Reading a minibinder interface on a Bacillus phage portal protein

A tyrosine stands out in the binding site of this Bacillus phage portal protein, at a point where two helices of the starting minibinder meet the target. Beside it runs a largely hydrophobic, helical surface bordered by charged residues. All structures and binding effects described here are computed, and none has been measured.

Target sequence: MTVIKVNLEETVQEFEIGGKVYRLAYDDESLGRYLRRMRAFYRSSVDATNKKFDEMTEAEQDEMTAKALKEAEEIMDTFFGEGSFHPIYEACGKSMQNLYNVIEAVGEFLEDKASKVKAEKRASYVNRK

Starting binder sequence: RRRFFRLLRRSAKSMRSLVLAFRVLLLTVLLYLIYAFDDDDDDDDEDEEEEILKVIIFFIEND

Here is the predicted structure of the unmutated complex.
């Protein structure tokens, strides 16, 4: 029997945040979970856009900030696993700016993967006549 | 498209309200997932991307 070896890349990316390693799976099932979570976030964002930020009181702005942190918790726990948000936020010094940078790094990784998938699809799809 | 996504990230980073910048960043991550995960570039996905972009632009303009 002839065995053909197929090289397989892992579908997990590790991120070191505050001295701890967190794993982001990007297999099809995991990506589907992330997509559904982010669509739920989008729908909530559409529902919440009826009031301009500069028309908000300070109490309303504080509430919007608390909501943003809650949404970040749900998203981070979906991406990195339940219970991931609080250690990461603590490692960020409870700074939304540092948390933004963490999420930006995750987004850059996903954007890079998206671009490679599309480039590979175009290369295989090239039709010169 | 990579340049467009980079522009969205840089626009979010320069926003005065960190809360609004955060929402724009998350919506940009959603666009990455739609682009990568759904190989079907048909009508439904393009319409969804356009609607998400309108919301992103709304947040940027209301900063």

The binder has 63 residues and three helices. Helix 2 lies along the target's hydrophobic surface, which includes Met38, Phe41, Ile75 and Ile103. Helix 1 faces that tyrosine, Tyr100, and the target's acidic Glu104, Glu108 and Glu111, while helix 3 covers target Tyr42, Ser45 and Thr49. Every mutation is in the binder, and each mutant is built from and compared with the working design, the best up to that point.

1. p.Leu26Lys/p.Leu33Tyr/p.Asp39Thr. Leu26 sits among target Met38, Phe41, Ile75 and Ile103, Leu33 meets target Tyr34, Leu35 and Met38, and Asp39 grazes target Lys121. The mutant is predicted to bind far worse and is discarded. It cannot be placed reliably on the target. Burying a lysine's charge among hydrophobic side chains is a plausible cause, although the other mutations may contribute.

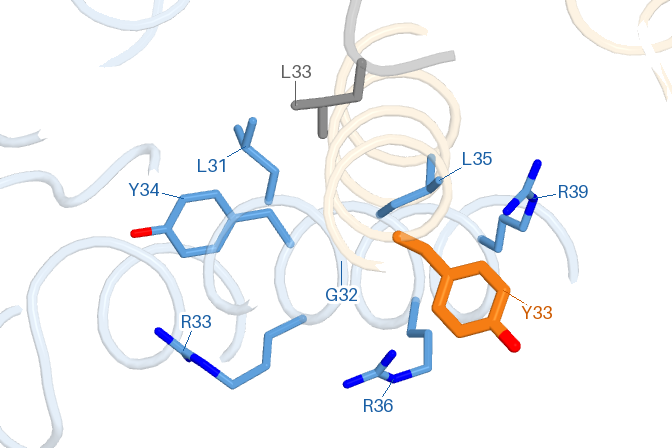
p.Leu33Tyr overlaid on the earlier pose, with the old side chain gray, the new one orange and target residues, including Tyr34 and Leu35, blue. Dashes in these pictures mark polar contacts in a single prediction; the text follows the consensus of the predictions, so the two can differ.

2. p.Ala12Ile/p.Leu26Ile/p.Phe59Leu. Ala12 brushes target Tyr100, Leu26 occupies its hydrophobic patch, and Phe59 in helix 3 covers target Ser45 and Thr49. Predicted affinity is lower, so the working design stands. Ile12 finds no stable partner, Ile26 keeps only target Phe41 and Ile75, and Leu59 only Thr49. All the replacements are hydrophobic, which suggests that shape matters too.

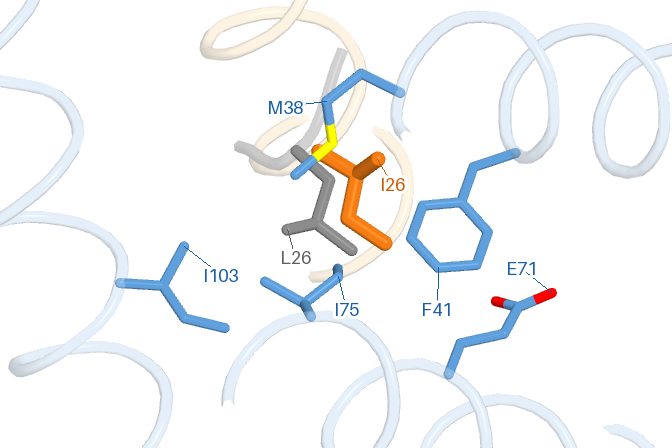
p.Leu26Ile among target Met38, Phe41, Ile75 and Ile103.

3. p.Lys13Tyr. This helix 1 lysine lies against target Tyr100 and forms a salt bridge with Glu104. The mutation is expected to reduce affinity and is dropped. Tyr13 only skims target Gln97, and the likely cost is the charge pairing that a neutral ring cannot supply.

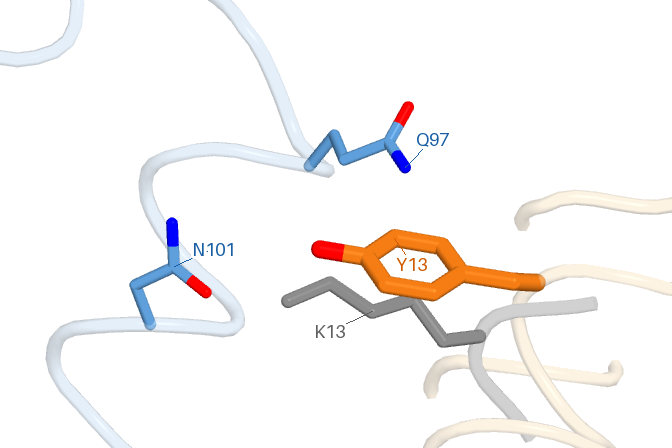
p.Lys13Tyr near target Gln97 and Asn101, with the old binder overlaid on the new pose.

4. p.Phe37Thr. At the end of helix 2, Phe37 touches target Asp28, Leu31, Gly32 and Leu35. The change is predicted to be tolerated, with no gain, and is not kept. Thr37 retains only target Leu31, so the ring's wider coverage seems to add little.

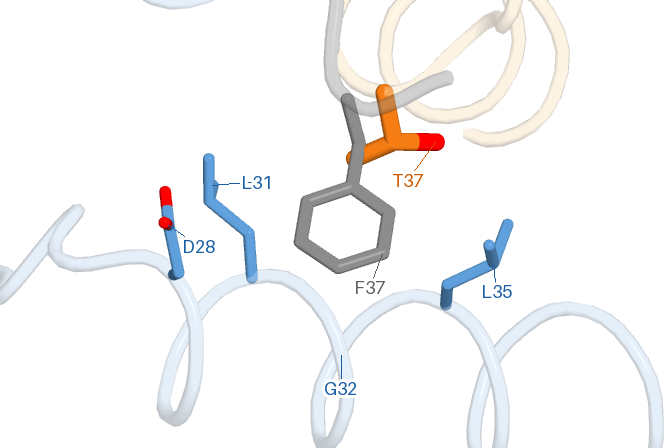
p.Phe37Thr beside target Asp28, Leu31, Gly32 and Leu35.

5. p.Phe22Leu/p.Leu33Ile. In helix 2, Phe22 contacts target Ala72, Met96, Leu99, Tyr100 and Ile103, while Leu33 contacts target Tyr34, Leu35 and Met38. Predicted affinity is about the same, and the pair is set aside. Leu22 meets target Ala68, Met96 and Tyr100, and Ile33 trades target Met38 for Leu110. The mutations could each be neutral or could offset one another.

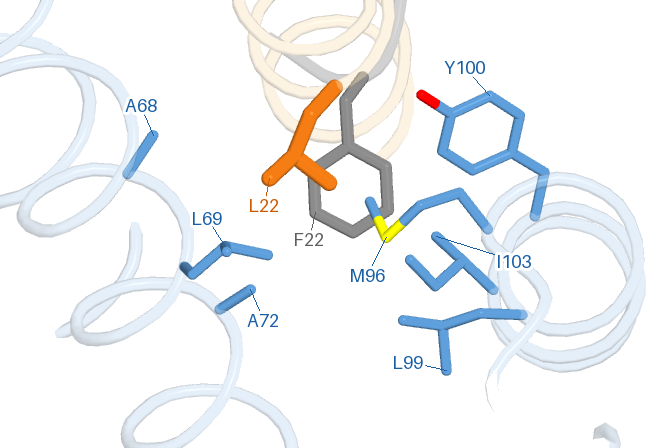
p.Phe22Leu among target Ala68, Ala72, Met96 and Tyr100.

6. p.Tyr32Glu. Tyr32 in helix 2 rests on target Gly107, Leu110 and Glu111. The mutation is predicted to be advantageous and enters the working design. Glu32 loses target Leu110 and sits near the like charge of Glu111, while binder Val55 gains target Thr49. Neighbouring acids should repel, so the contacts do not readily explain the gain.

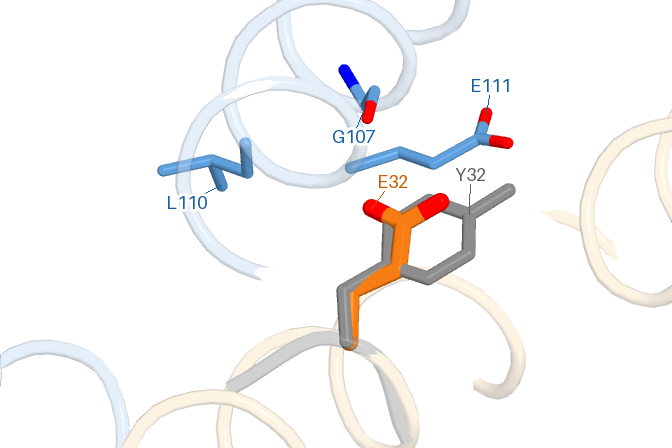
p.Tyr32Glu facing target Gly107, Leu110 and Glu111.

7. p.Phe59Gly. The ring of Phe59 lies over target Ser45 and Thr49. Its removal is predicted to be severely damaging, and phenylalanine stays. No dependable bound arrangement emerges. Glycine both removes the contact surface and tends to destabilize helices, and either effect could loosen helix 3.

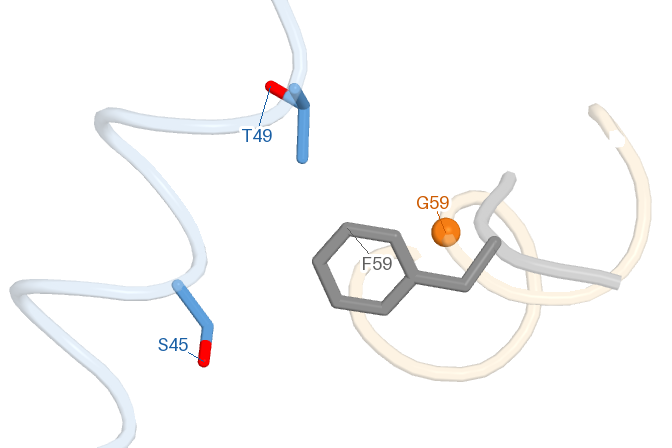
p.Phe59Gly overlaid on the earlier pose, beside target Ser45 and Thr49.

8. p.Arg23Lys/p.Glu32Asp. Arg23 in helix 2 touches target Phe41, hydrogen-bonds to Ser45 and pairs with Glu71, close to the positive Lys67. Binder Glu32 touches target Gly107 and Glu111. This mutant is predicted to bind worse and is rejected. Lys23 keeps the salt bridge but loses the hydrogen bond, and Asp32 loses target Gly107. Salt bridges along helix 1 also rearrange. Both charges are conserved, so reach or geometry is probably responsible.

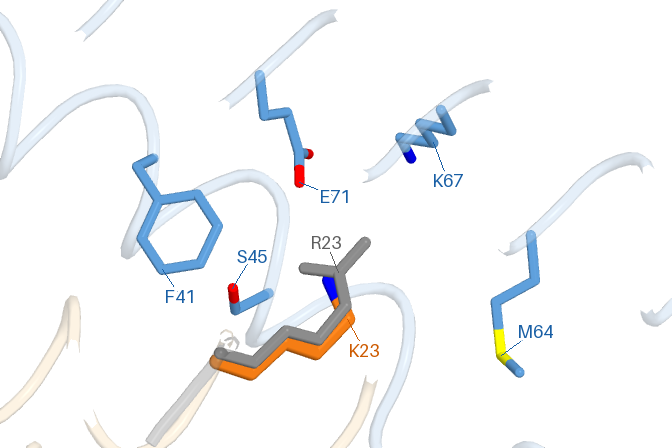
p.Arg23Lys with target Phe41, Ser45, Lys67 and Glu71.

9. p.Phe22Leu. Phe22 still sits among target Ala72, Met96, Leu99, Tyr100 and Ile103. Made alone, this mutation is expected to enhance affinity, and it is carried forward. Leu22 contacts target Ala68, Met96 and Tyr100, binder Leu26 gains target Ala72, and binder Arg9 pairs with target Glu108. A smaller side chain may let helix 2 settle better. Mutant 5 differs at both positions 32 and 33, so the benefit appears to depend on context.

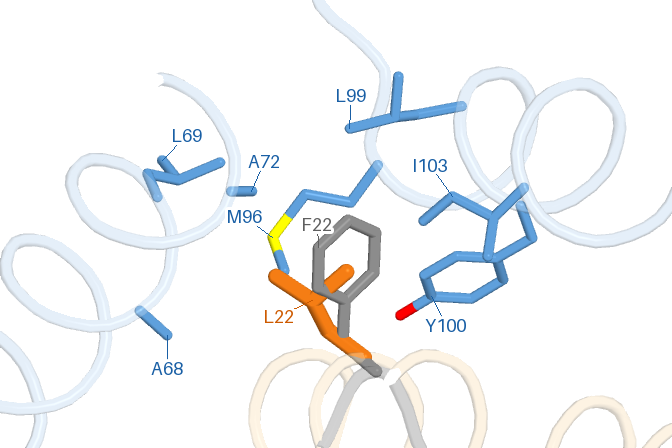
p.Phe22Leu with target Ala68, Ala72, Met96, Tyr100 and Ile103.

10. p.Leu33Ile. Leu33 now touches target Tyr34, Leu35, Met38 and Leu110. Predicted affinity is essentially unchanged, and leucine remains. Ile33 exchanges target Met38 for Phe79, suggesting that this patch accepts either aliphatic shape.

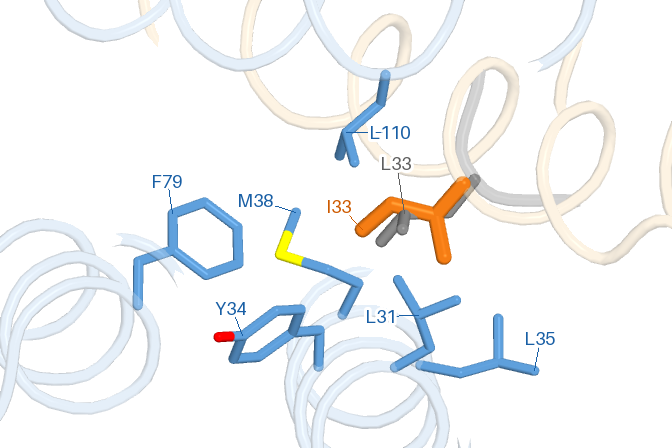
p.Leu33Ile among target Tyr34, Leu35, Met38, Phe79 and Leu110.

11. p.Arg1Tyr/p.Lys13Tyr/p.Leu27Met. Arg1 grazes target Glu111, Lys13 pairs with target Glu104, and Leu27 in helix 2 lies against target Phe41, Tyr42 and Ser45. Predicted affinity is far lower, and none is kept. Neither new tyrosine makes a lasting contact, and Met27 holds only target Tyr42. Binder Arg23 and Phe59 also lose interactions with target Ser45. Mutant 3 implicates position 13, and poorer packing around position 27 may add to the loss.

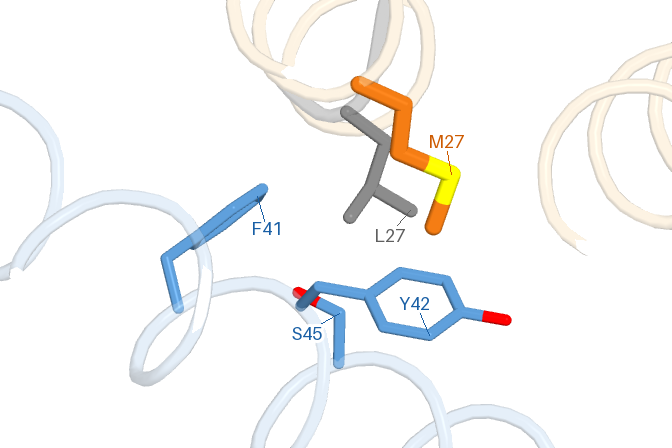
p.Leu27Met beside target Phe41, Tyr42 and Ser45.

12. p.Val29Asn/p.Phe37Glu/p.Glu48Ser. Val29 and Phe37 in helix 2 touch target Phe79 and Leu31 respectively, and Glu48 in helix 3 forms a salt bridge with target Arg39. The combination is predicted to be highly damaging and is discarded. Its position on the target is uncertain. Placing polar groups against hydrophobic surface and removing a charge pair could both hurt, but their shares cannot be separated.

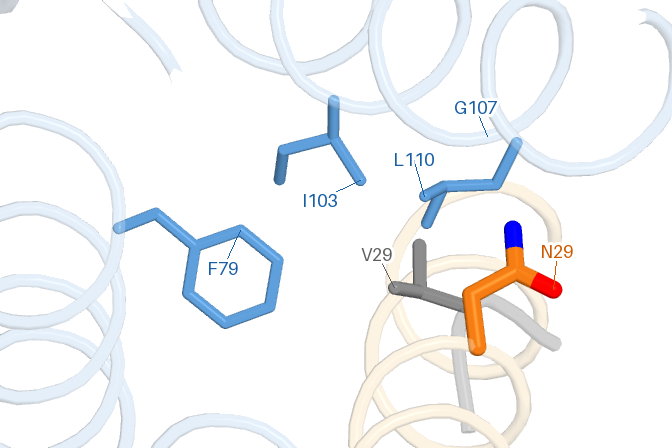
p.Val29Asn overlaid on the earlier pose, near target Phe79, Ile103 and Leu110.

13. p.Lys13Arg/p.Ala36Leu. Lys13 pairs with target Glu104, and Ala36, late in helix 2, touches target Ala114. The mutant is predicted to bind better and becomes the working design. Arg13 keeps the salt bridge, lies against target Tyr100 and hydrogen-bonds to Asn101. Leu36 reaches target Leu31 and Lys113 as well as Ala114. Arginine's broad hydrogen-bonding group and leucine's larger nonpolar surface are both plausible contributors.

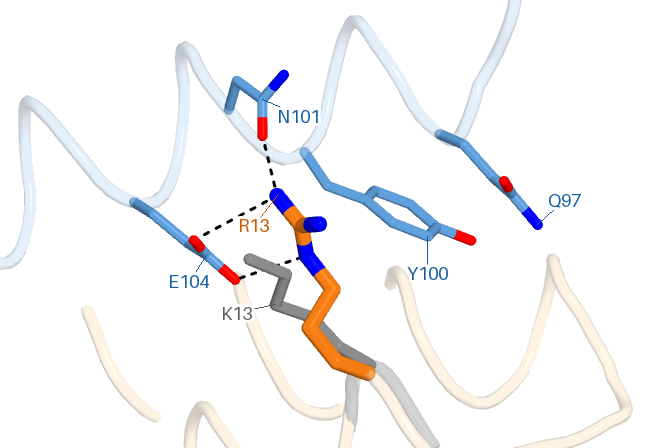
p.Lys13Arg with target Gln97, Tyr100, Asn101 and Glu104.

14. p.Leu18Met/p.Leu20Thr/p.Leu33Phe. Early in helix 2, Leu18 touches target Met96, Gln97 and Tyr100, and Leu20 touches target Phe53. Leu33 meets target Tyr34, Leu35, Met38 and Leu110. Together the mutations are expected to reduce affinity sharply, and they are dropped. Met18 keeps a backbone hydrogen bond to target Tyr100 but loses the packing there, and Thr20 has no consistent partner. Phe33 swaps target Leu35 and Met38 for Leu31 and Phe79. Lost hydrophobic contact, an oversized ring or both may be responsible.

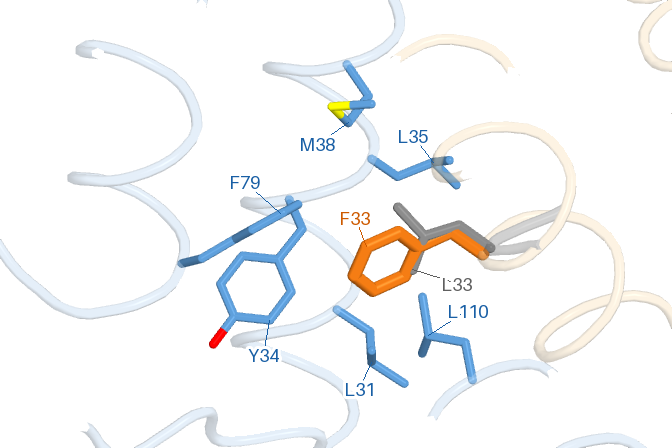
p.Leu33Phe among target Leu31, Tyr34, Phe79 and Leu110.

15. p.Glu32His. Glu32 lies against target Gly107 and the similarly charged Glu111. Predicted affinity is much lower, so glutamate stays. His32 touches target Leu110 and Glu111, while binder Arg2 and Phe5 lose their packing against Glu111. Glutamate is favoured over both tyrosine and histidine, perhaps because it helps position the arginine-rich helix 1, although the contacts do not establish this.

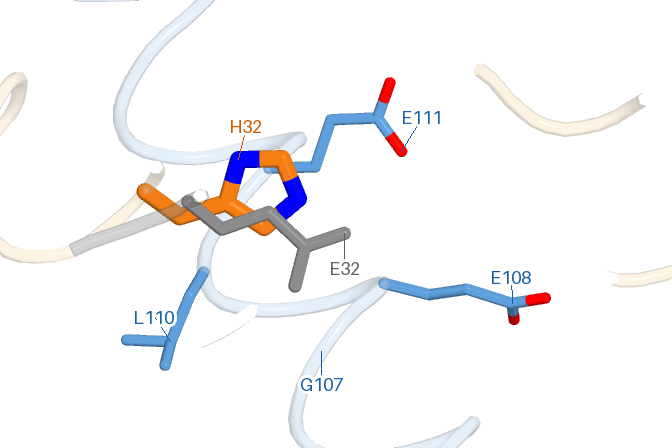
p.Glu32His facing target Gly107, Glu108, Leu110 and Glu111.

16. p.Ala21Gly/p.Arg23Tyr/p.Phe58Lys. Ala21 touches target Tyr100, Arg23 engages target Phe41, Ser45 and Glu71, and Phe58 in helix 3 rests on target Thr49. The set is predicted to be advantageous, and all of it is carried forward. Tyr23 gives up the salt bridge and hydrogen bond but spreads across target Phe41, Ser45, Ala48, Met64 and Ala68. Gly21 scarcely reaches target Tyr100, and Lys58 keeps Thr49. A ring may suit the mostly nonpolar surroundings of position 23, but no mutant isolates its effect.

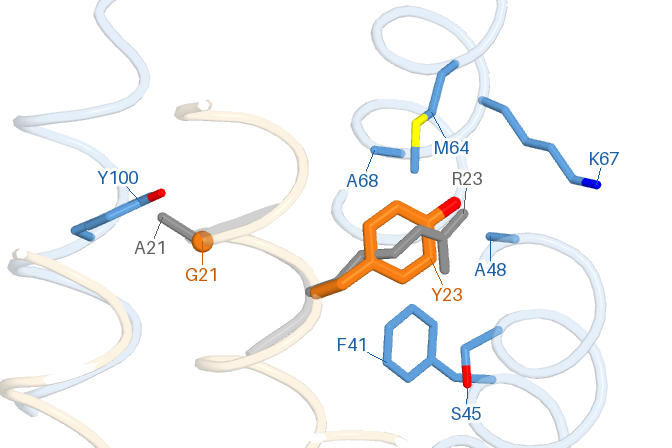
p.Arg23Tyr/p.Ala21Gly with target Phe41, Ser45, Met64 and Tyr100.

17. p.Leu26Lys/p.Leu36Arg/p.Asp38Gln. Leu26 contacts target Phe41, Ile75 and Ile103, and Leu36 contacts target Leu31, Lys113 and Ala114. The loop residue Asp38 makes a backbone hydrogen bond to target Lys118. This mutant is predicted to bind far worse and is rejected. Lys26 pairs with target Glu71 but loses Phe41 and Ile103, Arg36 loses target Lys113, and Gln38 only brushes Lys118. As in mutant 1, a charge at position 26 is suspect, since a salt bridge may not repay the cost of burying it.

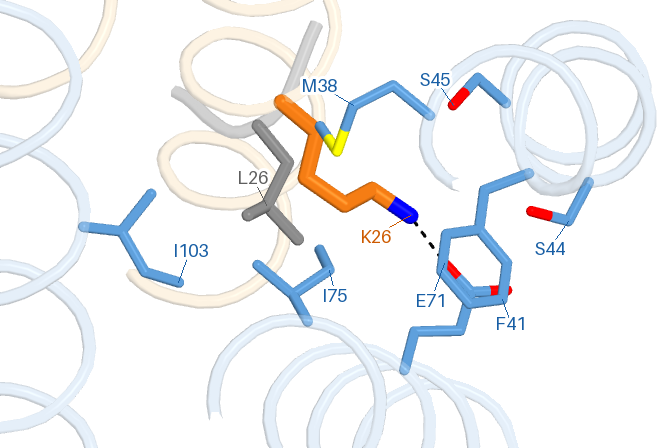
p.Leu26Lys among target Met38, Phe41, Glu71 and Ile75.

18. p.Ser17Asn. Ser17, in the loop before helix 2, touches target Phe53. The mutation is predicted to be tolerated without benefit and is not adopted. Asn17 makes only glancing contact with target Tyr100, suggesting that serine's contact with Phe53 matters little.

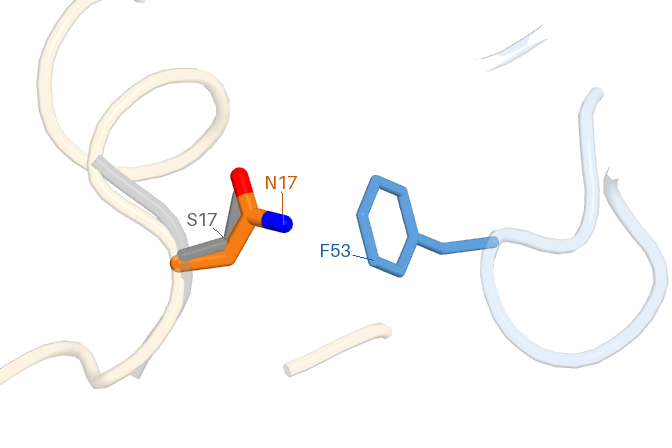
p.Ser17Asn shown with target Phe53.

19. p.Ser17Asn/p.Asp38Thr/p.Asp43Glu. Ser17 touches target Phe53, the Asp38 backbone bonds to target Lys118, and Asp43 in helix 3 has no regular target partner. Predicted affinity stays about level, leaving the working design in place. Here Asn17 keeps target Phe53, Thr38 preserves the backbone bond, and Glu43 remains unengaged. Little probably depends on these particular side chains.

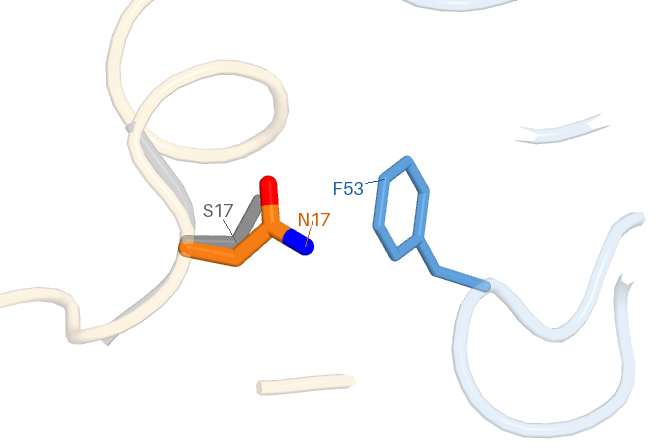
p.Ser17Asn in the triple mutant, beside target Phe53.

The best design overall is mutant 16, which is predicted to bind far better than the start and has a confidently modelled interface. It carries p.Lys13Arg/p.Ala21Gly/p.Phe22Leu/p.Arg23Tyr/p.Tyr32Glu/p.Ala36Leu/p.Phe58Lys.

Final binder sequence: RRRFFRLLRRSARSMRSLVLGLYVLLLTVLLELIYLFDDDDDDDDEDEEEEILKVIIKFIEND

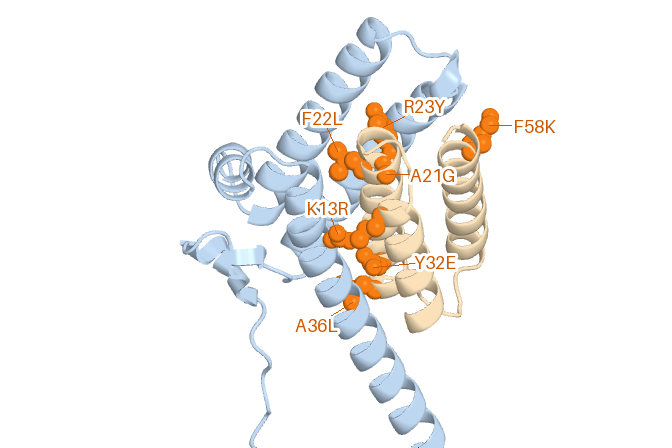
The whole final complex, with the target pale blue, the binder pale orange and side chains that differ from the start as orange spheres.

The predictions favour a binder whose central helix presents well-fitted hydrophobic side chains. Binder Leu26, Leu27, Val29 and Leu30 cover the surface around target Met38, Phe41, Tyr42, Ile75 and Phe79. Leucine is preferred to phenylalanine at position 22, at least alongside Glu32 and Leu33, and position 33 accepts leucine or isoleucine. Binder Tyr23 and Leu36 extend the packing, although each is favoured only as part of a combination. On helix 3, Phe59 is the preferred cover for target Ser45 and Thr49.

Along the target's acidic border, the predictions favour a positive residue at binder position 13, with arginine reaching target Tyr100, Asn101 and Glu104. They also favour glutamate at position 32, despite the nearby target Glu111. Binder positions 17, 37, 38 and 43 tolerate some substitution.

The clearest things to avoid are tyrosine at binder position 13, histidine at 32 and glycine at 59, each predicted to be damaging alone. Combined mutations also argue, less directly, against lysine at 26, polar residues at 20 and 29, and aromatic rings at 33.